Target, a glyoxalase-like domain-containing protein from Actinomycetes: MSGDATAGLADLFERVTVMHATDRWADLAEDLIATLGTPKFSDDNAWAAWETLSLSDETDGPTWSLLARTSDLDAVATRAETLGWTVGEQEDGGHETRLPLRGPSGLAVIAYARRS

Starting antibody Fv: VH: EVQLVESGGGLVQPGRSLRLSCAASGFTVSDNDMHWVRQAPGKGLEWVSGIDYEYDEIDYADSVKGRFTISRDNAKNSLYLQMNSLRAEDTALYYCAKASYFSRSRSYVMNYWGQGTLVTVSS VL: DIQMTQSPSSLSASVGDRVTITCRASQSISSFLNWFQHKPGKAPKLLIYGASRLQSGVPSRFSGSGSGTDFTLTISSLQPEDFATYYCQQDDSGPHYTFGQGTKLEIK

Predicted starting complex, target first:
Amino acid sequence: MSGDATAGLADLFERVTVMHATDRWADLAEDLIATLGTPKFSDDNAWAAWETLSLSDETDGPTWSLLARTSDLDAVATRAETLGWTVGEQEDGGHETRLPLRGPSGLAVIAYARRS
Amino acid sequence: EVQLVESGGGLVQPGRSLRLSCAASGFTVSDNDMHWVRQAPGKGLEWVSGIDYEYDEIDYADSVKGRFTISRDNAKNSLYLQMNSLRAEDTALYYCAKASYFSRSRSYVMNYWGQGTLVTVSS
Amino acid sequence: DIQMTQSPSSLSASVGDRVTITCRASQSISSFLNWFQHKPGKAPKLLIYGASRLQSGVPSRFSGSGSGTDFTLTISSLQPEDFATYYCQQDDSGPHYTFGQGTKLEIK
Repeated sequence: MSGDATAGLADLFERVTVMHATDRWADLAEDLIATLGTPKFSDDNAWAAWETLSLSDETDGPTWSLLARTSDLDAVATRAETLGWTVGEQEDGGHETRLPLRGPSGLAVIAYARRS
Repeated sequence: EVQLVESGGGLVQPGRSLRLSCAASGFTVSDNDMHWVRQAPGKGLEWVSGIDYEYDEIDYADSVKGRFTISRDNAKNSLYLQMNSLRAEDTALYYCAKASYFSRSRSYVMNYWGQGTLVTVSS
Repeated sequence: DIQMTQSPSSLSASVGDRVTITCRASQSISSFLNWFQHKPGKAPKLLIYGASRLQSGVPSRFSGSGSGTDFTLTISSLQPEDFATYYCQQDDSGPHYTFGQGTKLEIK
């Protein structure tokens, strides 16, 4: 899990999952239930989460992103800037602060941490 | 279909203990934010305790801290509230609630509730 | 703890009236505020989440507004089934939540 030659963002992340955003949430949720089973949690309307995949209806952001849990958003921001990534604004949710990131090749990552 | 069924309420003397249970179906308790909320006779709703899924953090209302313990049992898919050192002011209808994540507000909202179990603390 | 203060504590109104209930948080909770309706013998029912978003199945006569510390629930034209107790509730920085003390809405 380590190596100074691979000092990217990965050692700052505790958990990484995939998020998909779609304007066809209800239809795709049914298909995903048929293939993956009952989600771990869902509001049955706009969000569902399985072990490694989450489904959202928020299409004003990236269609696919990585959700990456961290304990230190400032360290993530600093290292992402050093690596030439685009670092967005921190945004608070009910339990977590999110930091959107965009890699040089266009990979969308949403880092998040527990709000203090 | 999400369902929550509370049990374990009853009449108990002050200073005694009681354990409430909440049996869940339609979702996995350990994968969800879970809460206890109570309403004393003639009073409003009072949040009692909660446990979040993502961080396994537990918190309590000041009025019950040190006396009540929230817990869950994955094998029975159930949430518990252990109530020790009960007082007359703990008399209430106790609800179990599940919070869902609402992505549009990025908030965790108690949108599923049980029907409650009555605890009466009286000499 | 974030304290939630509702006003008024109770009010009487007639069918057809416009009713406004306010809620003040002791510190900013952004828009992390929910409104619940509670009738005797029933579980609380979610009306509004995220300060202003209407829950599925709730009539459009209910609306919410506000952010920061000051929030409002409005019922535009009161119906007989709306007589109940209403609670605001903050869900900022869970898992610790708090409710307002409630507003009892009675028929005049």

The starting antibody spans a site rich in charged residues. CDR-H1 meets K40 and F41, CDR-H2 faces the basic group R15, R69 and R114, and CDR-H3 reaches from D43, W47 and D57 to E91 and R98. The light chain sits by G93, G94 and R115.

Antibody residues always carry VH or VL and are numbered sequentially along each chain; all others belong to the target. The template is the best design so far. All structures and binding changes here are computed predictions, not experimental observations.

## Design 1

VL S30, in CDR-L1, makes no stable contact with the target. What does VL S30N do?

Prediction: Binding is essentially unchanged, and the template stays. Asparagine forms no lasting contact either, which probably explains the indifference.

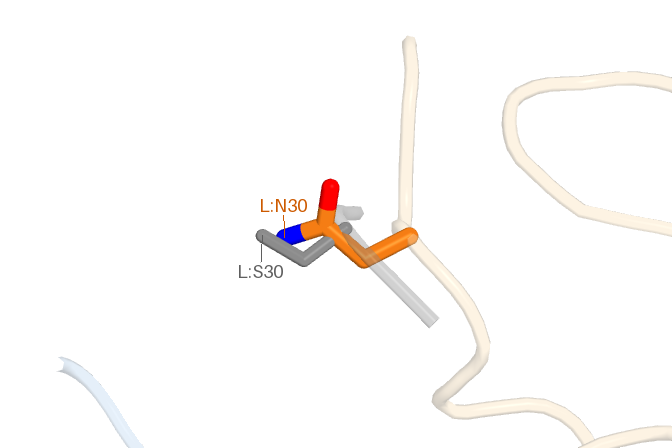
VL S30N, with the old side chain gray and the new one orange; target residues, blue in these close-ups, are too distant to appear. These views use one predicted model apiece and draw its polar contacts as dashes; the text follows the consensus of the predictions, so the two can differ.

## Design 2

VH E54, in CDR-H2, forms salt bridges with R15 and R69 and a hydrogen bond with Y112. How does VH E54N fare?

Prediction: It ranks worse and is dropped. Asparagine only grazes R69. Shorter and uncharged, it apparently cannot replace a carboxylate between arginines.

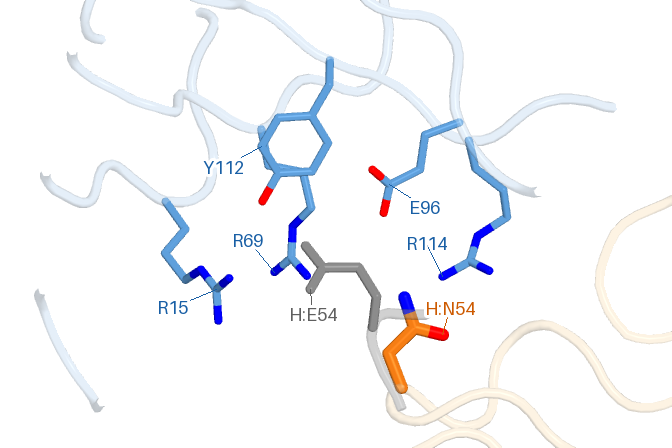
VH E54N beside R15, R69, Y112 and R114.

## Design 3

In CDR-H3, VH R104 pairs with D57, while VH R106 pairs with E91 and lies against R98. What follows from VH R104K with VH R106F?

Prediction: The pair is predicted to be deleterious and is discarded. Lysine forms salt bridges with D57 and E58. Phenylalanine rests on G93 and R98 but gives up E91. That lost charge pair is a plausible cause, though the substitutions are not separated here.

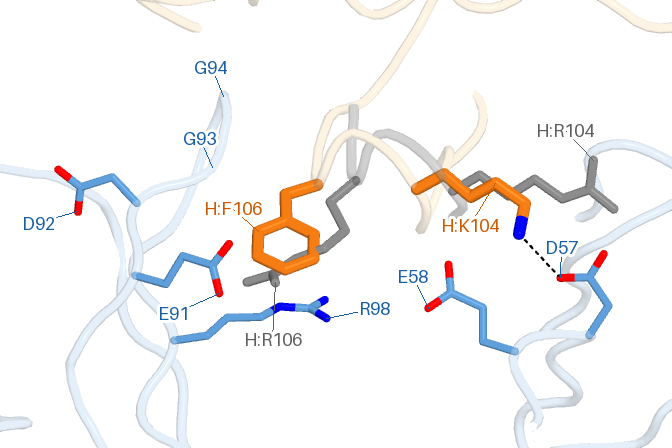
VH R104K and VH R106F near D57, E58, E91 and R98.

## Design 4

VH S100, in CDR-H3, rests against D43. What is the effect of VH S100D?

Prediction: Predicted binding is improved, making this the template. Aspartate contacts S42 instead, and VH Y101 gains contact with F41. No salt bridge appears at the substituted position, so the benefit may come from a resettling of the loop.

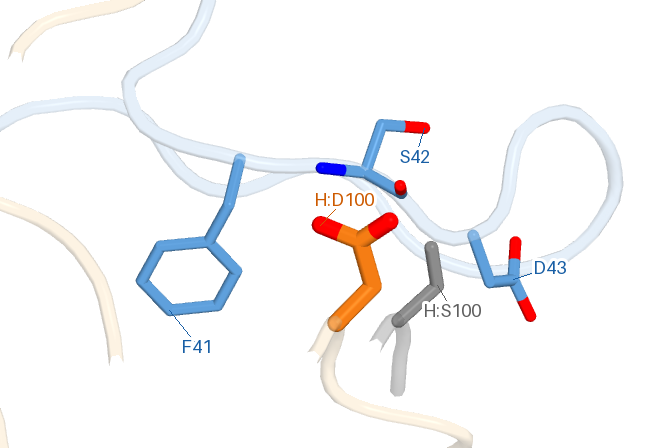
VH S100D alongside F41, S42 and D43.

## Design 5

VH D31, in CDR-H1, touches K40. VH Y101 lies against F41, W47 and E96 and hydrogen-bonds to E96 and R98. VH S103 touches W47 and hydrogen-bonds to E58. How do VH D31H, VH Y101F and VH S103N fare together?

Prediction: The design ranks worse and is set aside. Histidine only brushes K40, asparagine keeps W47 without E58, and phenylalanine keeps just F41. Removing the tyrosine hydroxyl is a likely cost, but any of the three could contribute.

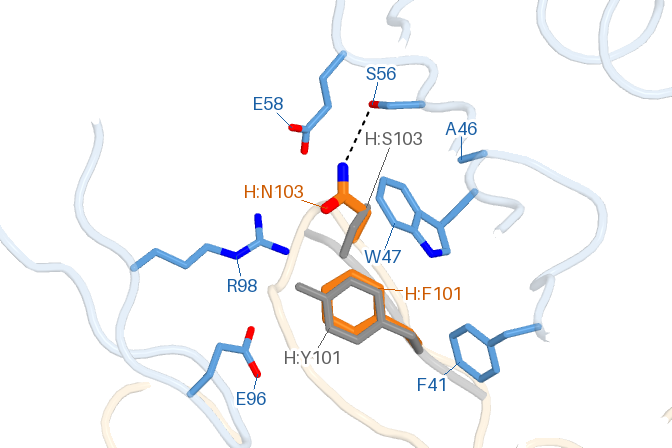
VH Y101F and VH S103N among F41, W47, E58, E96 and R98.

## Design 6

In this template, VH R106 forms salt bridges with E58 and E91 and backbone hydrogen bonds with G94, H95 and E96. What does VH R106Y do?

Prediction: Predicted binding is sharply reduced, so the arginine stays. Tyrosine retains only the backbone bond to G94. Pairing with the glutamates seems to outweigh any repulsion between the arginine and nearby R98.

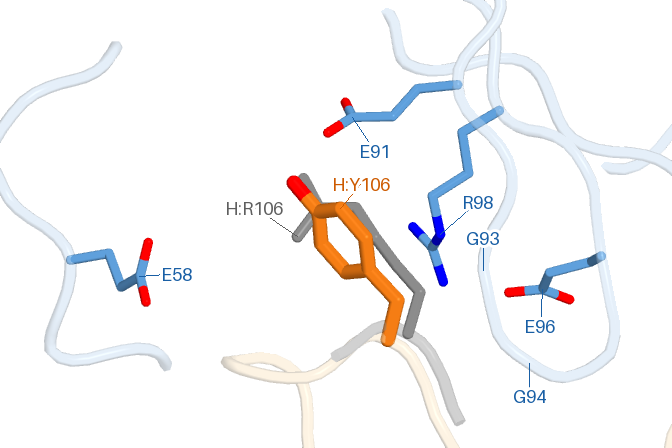
VH R106Y near E58, E91, G94 and R98.

## Design 7

In CDR-H3, VH Y101 hydrogen-bonds to E96 and R98, VH S105 to the G94 backbone, and VH Y112 to D44. What comes of combining VH Y101F, VH S105D and VH Y112L?

Prediction: The combination is predicted to be severely damaging and is not kept. Phenylalanine still touches F41 and W47, but neither aspartate nor leucine holds a contact. Losing hydrogen bonds at all three positions probably adds up.

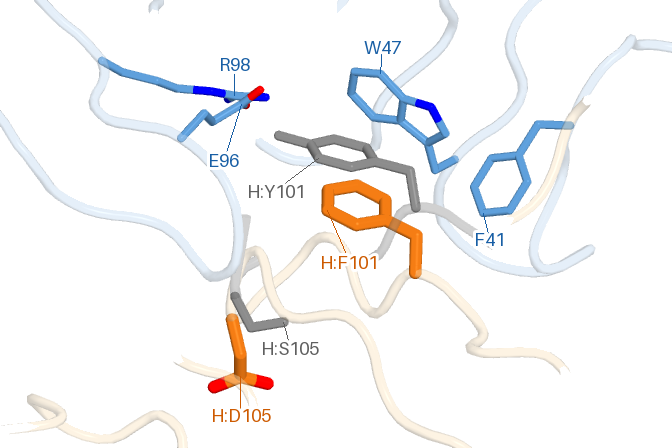
VH Y101F and VH S105D, with F41, W47, E96 and R98.

## Design 8

VH R104 now forms salt bridges with D57 and D60 and touches E58. How does VH R104K fare alone?

Prediction: It ranks better and becomes the template. Lysine keeps the D57 salt bridge and settles against A46, while the VH S103 backbone gains a hydrogen bond to D43. A slimmer cation may fit this acidic loop more easily. The result also points to VH R106F as the liability in design 3.

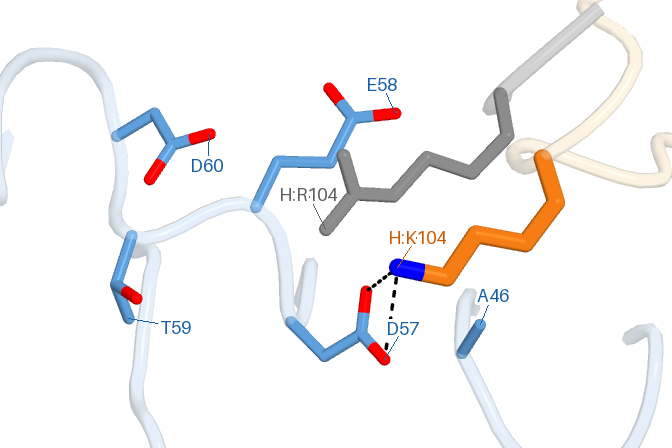
VH R104K beside A46, D57, E58 and D60.

## Design 9

VH D31 forms a salt bridge with K40, whereas VL D91 and VL S93, in CDR-L3, only skim the target around G94. What happens with VH D31E, VL D91S and VL S93Q?

Prediction: The set is predicted to be neutral, leaving the template as it is. Glutamate touches K40 without the salt bridge and approaches the like-charged E51. Both VL positions remain marginal. These contacts may matter little, or small effects may cancel.

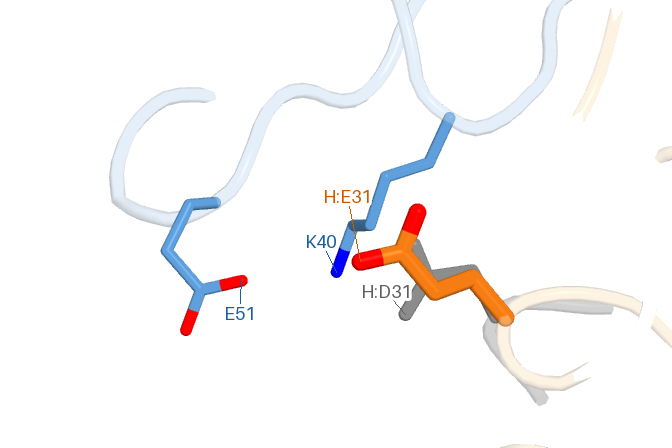
VH D31E with K40 and E51.

## Design 10

VH Y53 rests on F41, VH Y55 lies against R69 and R114, and VH Y108 touches H95. What is the outcome of VH Y53R, VH Y55V and VH Y108D?

Prediction: Predicted binding is reduced, and none is carried forward. Aspartate gains a salt bridge with R114, but the new arginine sits near that same positive charge and valine makes only glancing contacts. VH E54 also loses its R15 salt bridge. Disruption around CDR-H2 plausibly outweighs the new charge pairs.

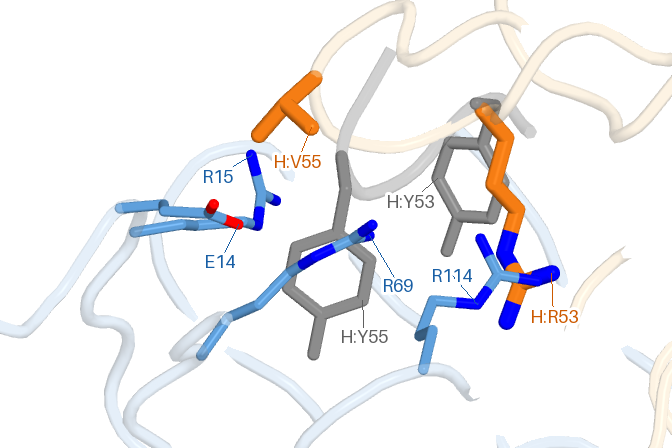
VH Y53R and VH Y55V near R15, R69 and R114, with the old binder laid onto the new pose.

## Design 11

With VH K104 in place, VH R106 pairs with E91 and contacts G94 and R98. What does VH R106Y do in this setting?

Prediction: It again ranks far worse and is rejected. Tyrosine keeps G94 and R98 but loses E91, and VH S103 loses its hydrogen bonds to D43 and A46. Every aromatic tried here forfeits the E91 salt bridge, suggesting that the positive charge matters.

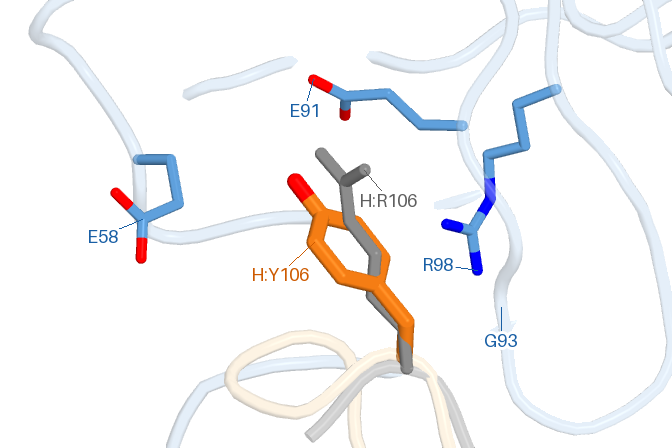
VH R106Y with E58, E91, G93 and R98.

## Design 12

VH Y53 contacts F41, and VH Y55 contacts R69 and R114, hydrogen-bonding to the latter's backbone. How does VH Y53W with VH Y55E fare?

Prediction: The design ranks far worse and is dropped. Its modelled placement is too uncertain for contacts to explain why. Tryptophan might crowd the surface at F41, but neither substitution can be singled out.

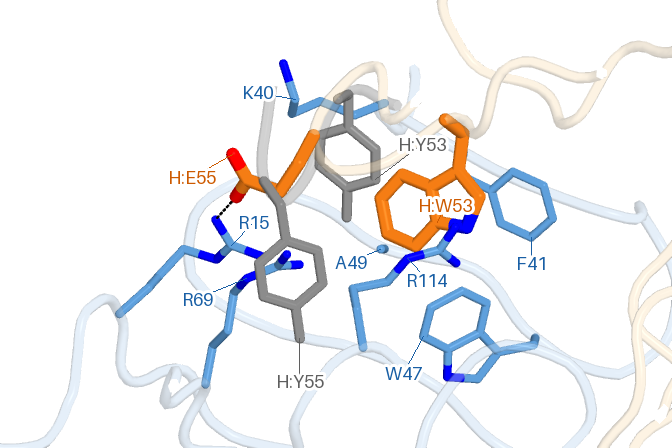
VH Y53W and VH Y55E, with R15, F41, R69 and R114.

## Design 13

VL G94, in CDR-L3, has no persistent target contact. What does VL G94A do?

Prediction: It is predicted to be deleterious, so glycine remains. Alanine touches H95 and hydrogen-bonds to it through the backbone, but VL F32 loses contact with G93. The new contacts do not explain the result; the loop may need glycine's conformational freedom.

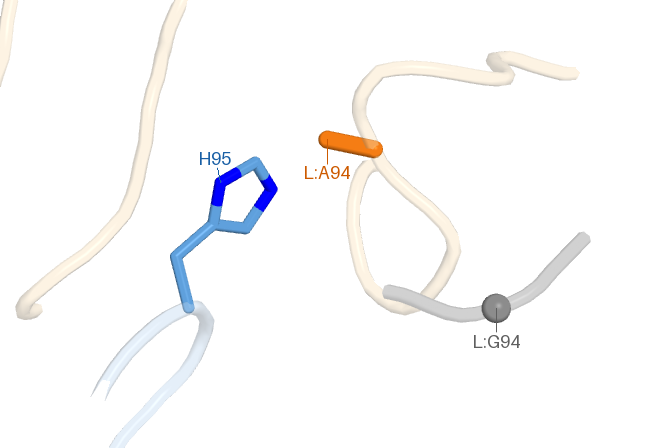
VL G94A beside H95, with the old binder laid onto the new pose.

## Design 14

VH Y108, in CDR-H3, lies against H95. What is the effect of VH Y108H?

Prediction: Predicted binding is reduced, and the template stands. Histidine still touches H95, while VH S103 loses its backbone bond to D43. The contacts say little about why, though a smaller, more polar ring may fill the space less well.

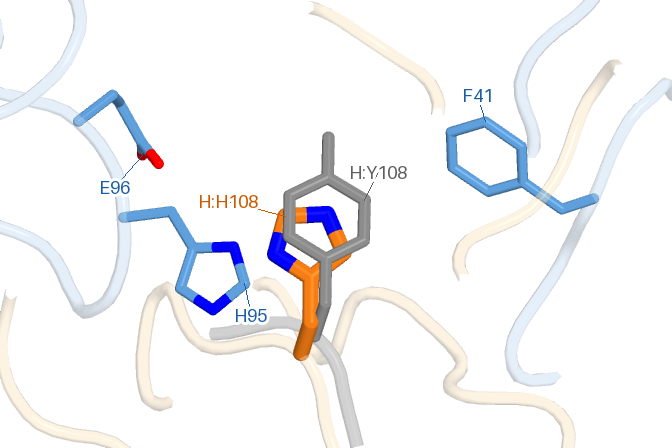
VH Y108H near F41, H95 and E96.

## Design 15

VH S103 hydrogen-bonds to D43 and A46 and touches W47, while VL D91 skims G94 and H95. What follows from VH S103N with VL D91S?

Prediction: The pair is predicted to be advantageous and enters the template. Asparagine preserves the old contacts, fits against A46 and adds a hydrogen bond to S56. VH R106 gains a salt bridge with E58, and VL S91 stays marginal. The amide's longer reach is a plausible reason, although neither substitution is tested alone.

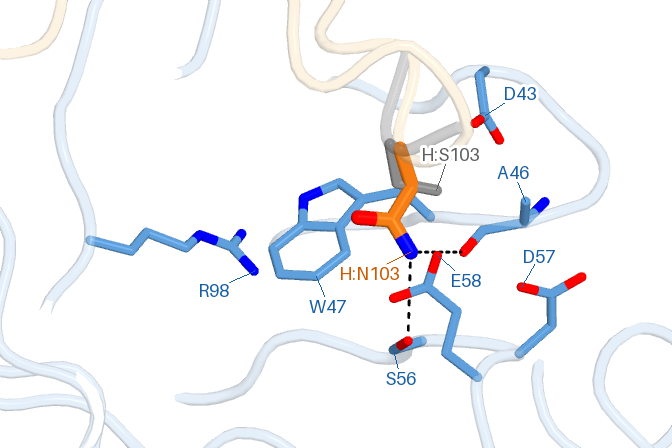
VH S103N among D43, A46, W47 and S56.

## Design 16

VH Y55 lies against R69 and R114, VH Y108 against F41 and H95, and VL F32 against G93 and G94. How do VH Y55D, VH Y108F and VL F32Q fare?

Prediction: The design ranks better, and all three are kept. Aspartate forms salt bridges with R69 and R114, phenylalanine retains F41 and H95, and glutamine keeps G94. The charge pairing may drive the gain, but it is not isolated, and design 12 shows that an acid here is no guarantee.

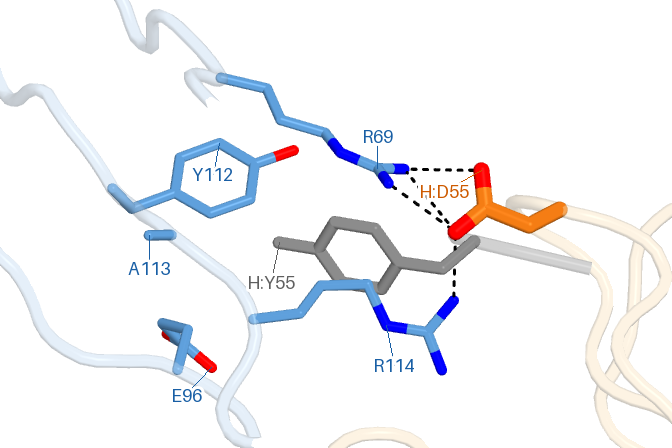
VH Y55D with R69, Y112 and R114.

## What the predictions favor

Design 16 is the best overall, ranking far better than the start with a confidently modelled interface. It carries VH Y55D, S100D, S103N, R104K and Y108F, plus VL F32Q and D91S.

Final sequence: VH: EVQLVESGGGLVQPGRSLRLSCAASGFTVSDNDMHWVRQAPGKGLEWVSGIDYEDDEIDYADSVKGRFTISRDNAKNSLYLQMNSLRAEDTALYYCAKADYFNKSRSFVMNYWGQGTLVTVSS VL: DIQMTQSPSSLSASVGDRVTITCRASQSISSQLNWFQHKPGKAPKLLIYGASRLQSGVPSRFSGSGSGTDFTLTISSLQPEDFATYYCQQSDSGPHYTFGQGTKLEIK

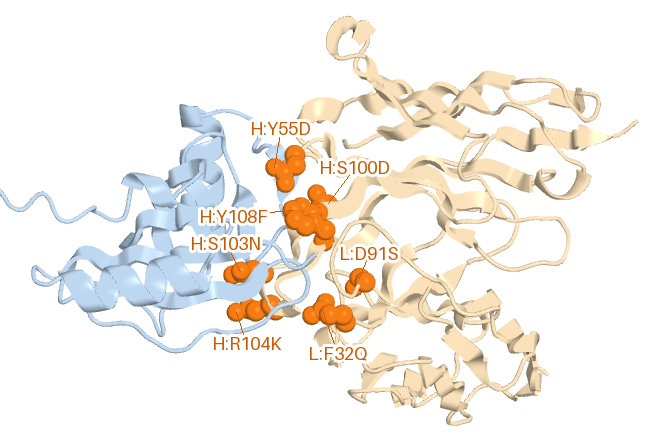
The final complex, with the target pale blue, the binder pale orange and side chains that differ from the start as orange spheres.

The predictions favor a heavy chain that matches the target's charged patches. Facing R15, R69 and R114, they favor VH E54, with VH D55 supported only in combination. Facing D57, E58 and E91, they favor VH K104 and especially VH R106.

Between these patches, the best design sets the rings of VH Y53, VH Y101 and VH F108 against F41, with the VH Y101 hydroxyl reaching E96 and R98. Small polar side chains suit the nearby surface: VH D100 by S42 and, less certainly, VH N103 by A46 and S56.

The predictions argue against aromatics at VH 106, a neutral amide at VH 54, histidine at VH 108 and alanine at VL 94. Designs that replace VH Y53 or VH Y101 also rank worse, though always with other substitutions present.